An arginine on one strand of the target, a DNA-binding protein from Mycobacterium, sat among the light-chain loops of the starting antibody Fv, with tyrosines along its side chain and an aspartate answering its charge.

Target: MVAVLREVTAAPFANVRVDPAVTMSLLQRAAKDQATLVISYLDAAGVATQRVVAPITLRGGQLVAFDSSSGRLRDFAIHRITSVVSAHDR

Starting Fv: VH: EVQLQESGPSLVKPSQTLSLTCSVTGDSVTSDDWSWIRKFPGNKLEYMGYIFIFGSTYYHPSLKSRISITRDTSKNQHYLQLSSVTTEDTATYYCANERLGYWGEGTLVTVSA VL: DIVLTQSPATLSVTPGDSVSLSCRASQSVSDYLHWYQQKSHESPRLLIKYAATLHSGIPSRFSGSGSGTDFTLSINSVETEDFGMYFCQQDANKPSTFGGGTKLEIK

That residue was Arg74. Residues marked VH or VL are the antibody's, numbered sequentially along each chain, and the rest are the target's. Nearby, Arg72 paired with VH Asp33 and VH Glu98, Arg51 with VL Asp31, and Asp75 with VH Arg99 and VL Lys49. All structures and outcomes here were computed by structure prediction, not measured in an assay. Each variant was compared with the best design so far, the parent sequence.

The Fv carrying VL T53E was predicted to outperform the parent sequence. In CDR-L2, the threonine had made no steady contact, and the glutamate only grazed Tyr41 and Arg74. VL Asp31 gained a salt bridge to Arg74, while VL Tyr50 let go of Asp75. Extra negative charge may have suited this arginine-rich surface, though the glutamate's own contacts explained little. The substitution was carried forward.

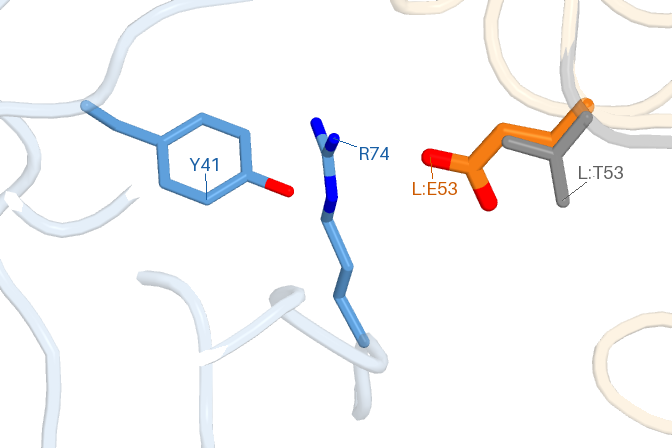
VL T53E near Tyr41 and Arg74, with the old side chain gray, the new one orange and target residues blue. Here and below, any dashes link polar atoms that lie close in one sampled model; only those that persist from model to model count as bonds in the text.

As a result of VL D31N/D91E, predicted affinity decreased. In CDR-L1, Asp31 of VL had bridged Arg51 and Arg74, whereas the neutral asparagine only hydrogen-bonded to Arg51. The longer VL Glu91 reached Arg72 for a salt bridge, but VL Lys49 lost its pairing with Asp75. Removing the charge at VL 31 was a plausible cause, though it was not tested alone.

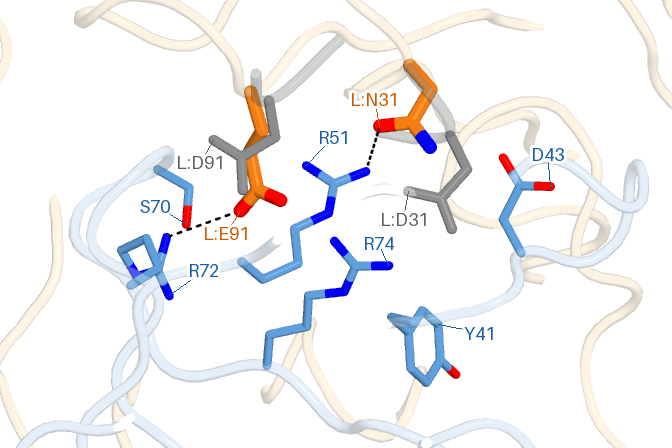
VL D31N/D91E with Asp43, Arg51, Arg72 and Arg74.

The predicted effect of VL S30K/Y32L/Y50L on binding was a large reduction. VL Tyr32 had hydrogen-bonded to Arg51 and Asp67, and both tyrosines had lain against Arg74. The variant could not be placed reliably on the target. Leucine offers neither ring nor hydroxyl, and the lysine put positive charge near Arg51, so any of these might have contributed.

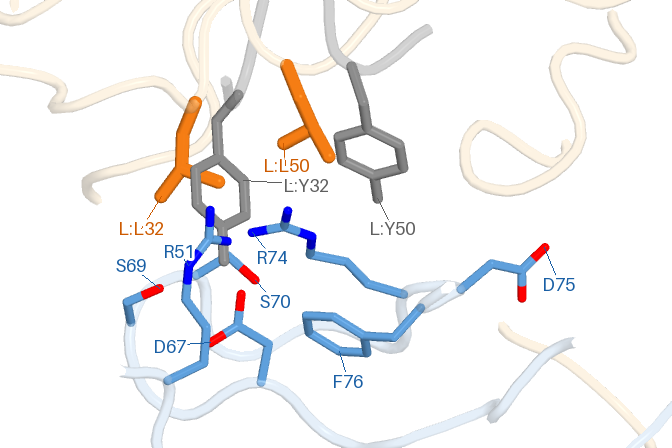
VL Y32L/Y50L with Arg51, Asp67, Arg74 and Asp75.

Given VH D33Y/R99D and VL Y32W, modelled binding dropped steeply, leaving no dependable complex. The VH substitutions removed the acid that had paired with Arg72 and put a negative charge where the CDR-H3 arginine had paired with Asp75. Repulsion there seemed likely, but could not be separated from the effects of the new aromatic side chains.

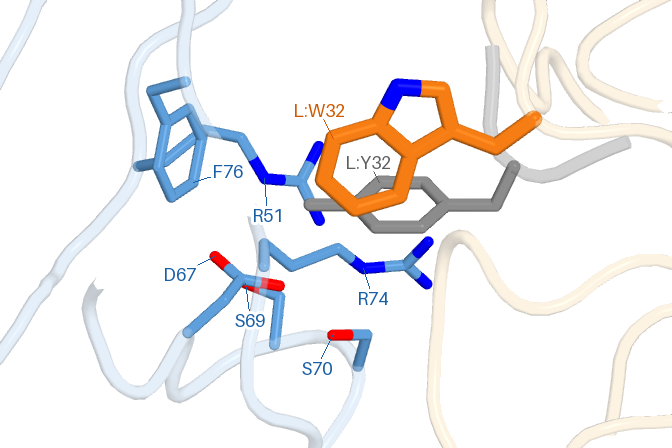
VL Y32W with Arg51, Asp67 and Arg74.

The variant with VH F52L and VL Y32W/K94R was predicted to underperform the parent sequence. VH Phe52 had rested on Phe66, Arg72 and Leu73, while the leucine only brushed the surface. The tryptophan still lay against Asp67 and Arg74 but lacked the tyrosine's hydrogen bonds to Arg51 and Asp67. VL Arg94 added a hydrogen bond to the Gly71 backbone, apparently too little to compensate.

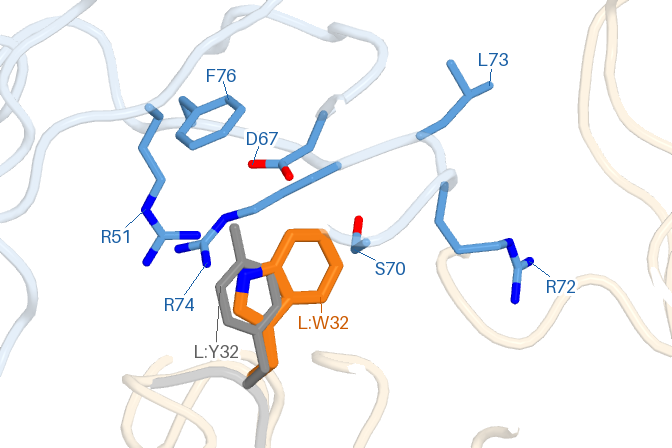
VL Y32W with Arg51, Asp67, Ser70 and Arg74.

With VH D32Y, predicted affinity held about steady. This CDR-H1 aspartate had just skimmed Leu73, and the tyrosine found no lasting partner, as expected at the edge of an interface. VH Arg99 shifted from Leu73 and Arg74 toward Arg72, and the parent sequence was kept.

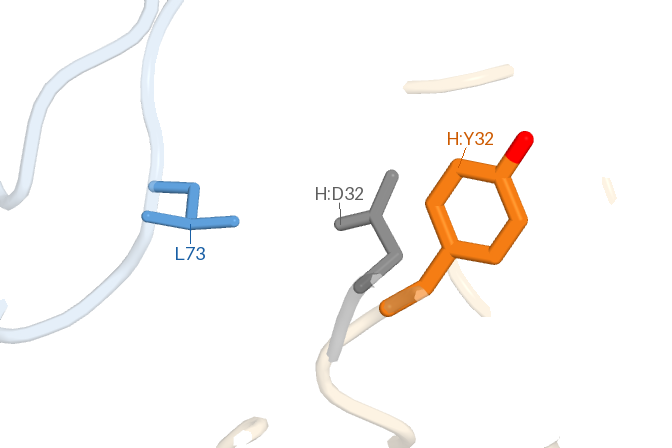
VH D32Y beside Leu73.

The computed effect of VH F52D/F54Y with VL Y32D was an improvement in binding. The contacts did not readily explain it. VH Asp52 gave up the phenylalanine's packing, VH Tyr54 loosened against Ile56, and VL Asp32 traded the tyrosine's hydrogen bonds for a light touch on Ser70 and Arg74. Elsewhere, VL Ser30 hydrogen-bonded to Arg51 and VL Tyr50 regained the Asp75 backbone. The added acids may have complemented the site's charge, and all three substitutions were carried forward.

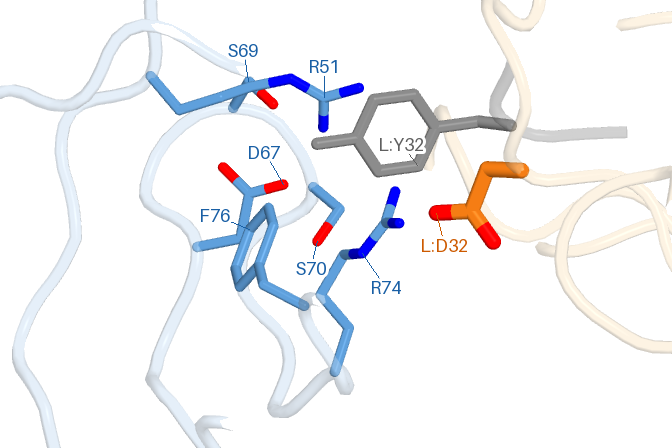
VL Y32D with Arg51, Asp67, Ser70 and Arg74.

Given VL D31Y/Y50R, predicted binding fell sharply, and no credible pose remained. The variant lost the carboxylate between Arg51 and Arg74, along with the ring that had covered Arg74 and Asp75. It also brought another arginine toward Arg74, so I suspect that lost attraction was compounded by repulsion.

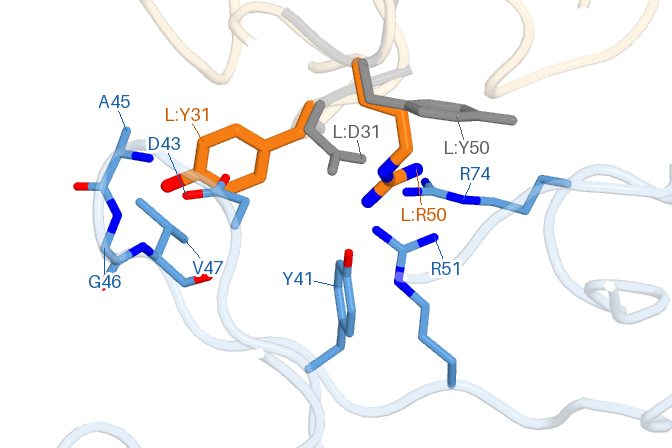
VL D31Y/Y50R laid onto the earlier design's pose, with Asp43, Arg51 and Arg74.

The Fv carrying VH D33S was predicted to match the parent sequence, and was not adopted. Serine gave up the salt bridge to Arg72 but still sat against that side chain, which VH Tyr47 now contacted too. This ion pair therefore appeared dispensable, perhaps because neighboring residues could accommodate the arginine.

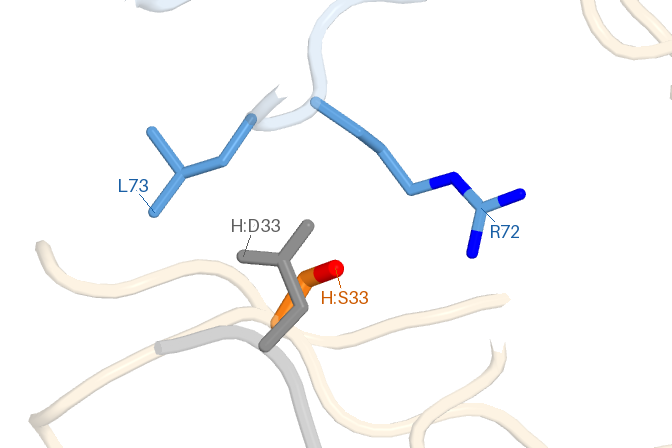
VH D33S with Arg72 and Leu73.

As a result of VH D33F with VL D31G, predicted affinity decreased greatly, and the complex could not be modelled with confidence. Phenylalanine added bulk beside Arg72, while glycine removed the side chain bridging Arg51 and Arg74. Since serine had shown that the charge at VH 33 could go, suspicion fell on the bulk or on the loss of VL Asp31.

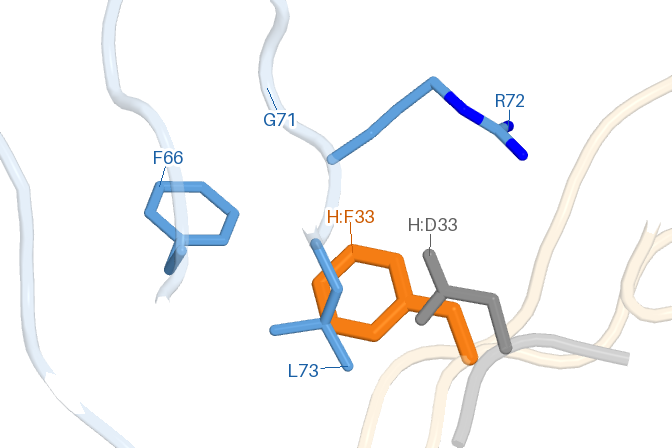
VH D33F with Phe66, Gly71, Arg72 and Leu73.

The modelled effect of VH D33I/R99Q with VL Y50Q was a severe reduction in binding, with no trustworthy pose. Besides the loss of the acid at Arg72, both VH Arg99 and VL Tyr50 had been replaced where they met Arg74 and Asp75. Glutamine can hydrogen-bond, but presumably could not supply the charge of one or the flat surface of the other.

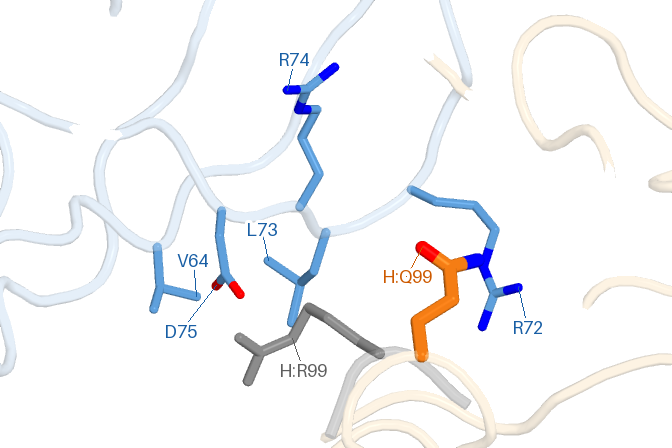
VH R99Q laid onto the earlier design's pose, with Val64, Leu73, Arg74 and Asp75.

Given VH R99L alone, predicted binding dropped a long way. The arginine had stretched across Val64, Leu73 and Arg74 to pair with Asp75, whereas leucine merely grazed Arg72. VL Lys49 and VL Tyr50 also lost their polar bonds to Asp75. This single substitution tied the loss to VH 99, where length and positive charge probably helped organize the surrounding contacts.

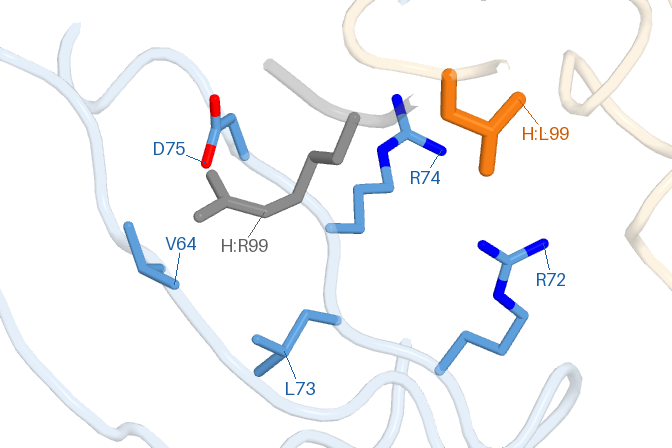
VH R99L with Val64, Arg72, Leu73, Arg74 and Asp75.

The variant with VH Y54H and VL P95Q was predicted to outperform the parent sequence. Neither new side chain touched the target steadily, and the old ones had done little more. However, VL Asp32 now formed salt bridges with Arg51 and Arg74, despite approaching Asp67, while VH Asp33 lost its bridge to Arg72. The benefit was probably indirect, perhaps through altered loop geometry, and could not be assigned to either substitution. Both were carried forward.

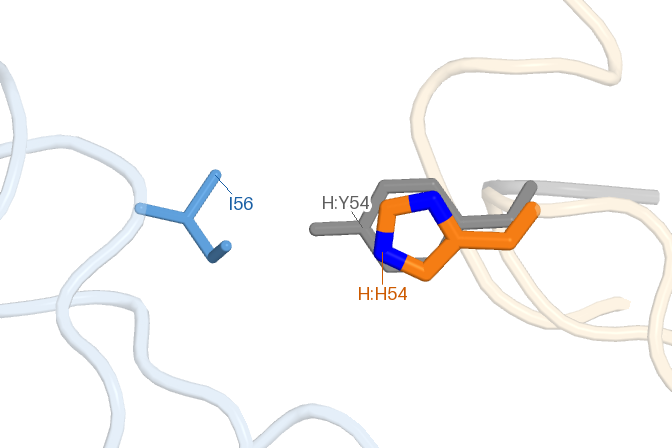
VH Y54H near Ile56.

With VH Y50R/R99F and VL D31E, predicted affinity decreased markedly. VH Arg50 hydrogen-bonded to the Ser70 and Gly71 backbone but put like charge beside Arg72. VH Phe99 made only glancing contacts and could not pair with Asp75. VL Glu31 kept its charge yet left Arg51 and Arg74 for Arg80, suggesting that length also mattered there. Judging from the leucine variant, losing VH Arg99 might have been enough.

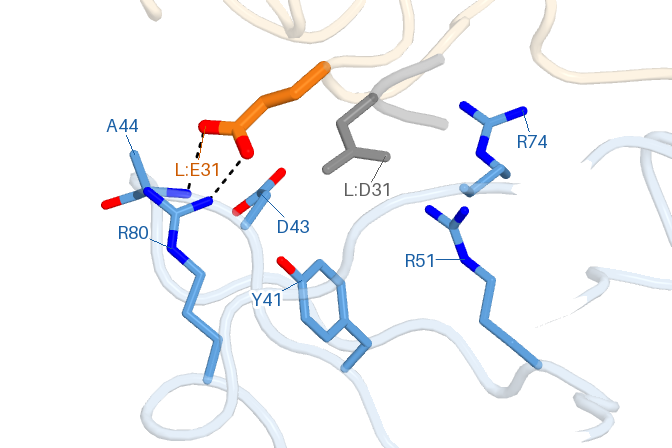
VL D31E with Asp43, Ala44, Arg51, Arg74 and Arg80.

The predicted effect of VH D33F with VL S30Q/E53G was roughly neutral, so the parent sequence stayed. VH Phe33 lay against Arg72 but lost the hydrogen bond to the Leu73 backbone. VL Gln30 settled on Thr49 and Arg51, possibly offsetting the loss of the salt bridge VL Glu53 had by then formed with Arg80. Tolerance of phenylalanine here pointed to VL D31G as the likelier cause of the earlier collapse, although the backgrounds differed.

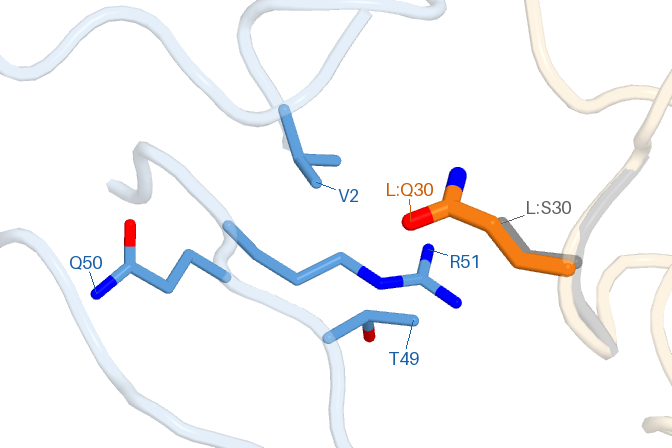
VL S30Q with Thr49, Gln50 and Arg51.

The best design overall carried VH F52D/F54H and VL Y32D/T53E/P95Q. It had a confidently modelled interface and was predicted to bind far better than the starting Fv.

Final sequence: VH: EVQLQESGPSLVKPSQTLSLTCSVTGDSVTSDDWSWIRKFPGNKLEYMGYIDIHGSTYYHPSLKSRISITRDTSKNQHYLQLSSVTTEDTATYYCANERLGYWGEGTLVTVSA VL: DIVLTQSPATLSVTPGDSVSLSCRASQSVSDDLHWYQQKSHESPRLLIKYAAELHSGIPSRFSGSGSGTDFTLSINSVETEDFGMYFCQQDANKQSTFGGGTKLEIK

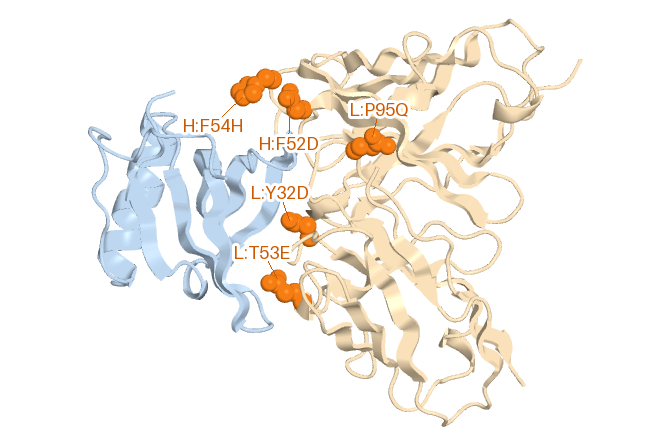
The final complex, with the target pale blue, the Fv pale orange and side chains that differ from the start as orange spheres.

For this target, the predictions favored an arginine at VH 99, lying along Val64, Leu73 and Arg74 and pairing with Asp75. Every variant that replaced it fared far worse. They also favored short acids at VL 31 and VL 32 facing Arg51 and Arg74, and a glutamate at VL 53 within reach of Arg80, though that one could be lost alongside other changes. Tyrosines at VL 50 and VH 50 covered Arg74 and Arg72, respectively, and VL Lys49 gave Asp75 another partner. VH 32 and VH 33 were more permissive.

The predictions argued against hydrophobic or acidic replacements for VH Arg99, against neutralizing or lengthening VL Asp31, and against trading either of those tyrosines away, especially for positive charge near the target's arginines. Apart from VH R99L, those warnings rested on combined substitutions. The favored surface was largely acidic toward the arginines, with its positive charge directed at Asp75.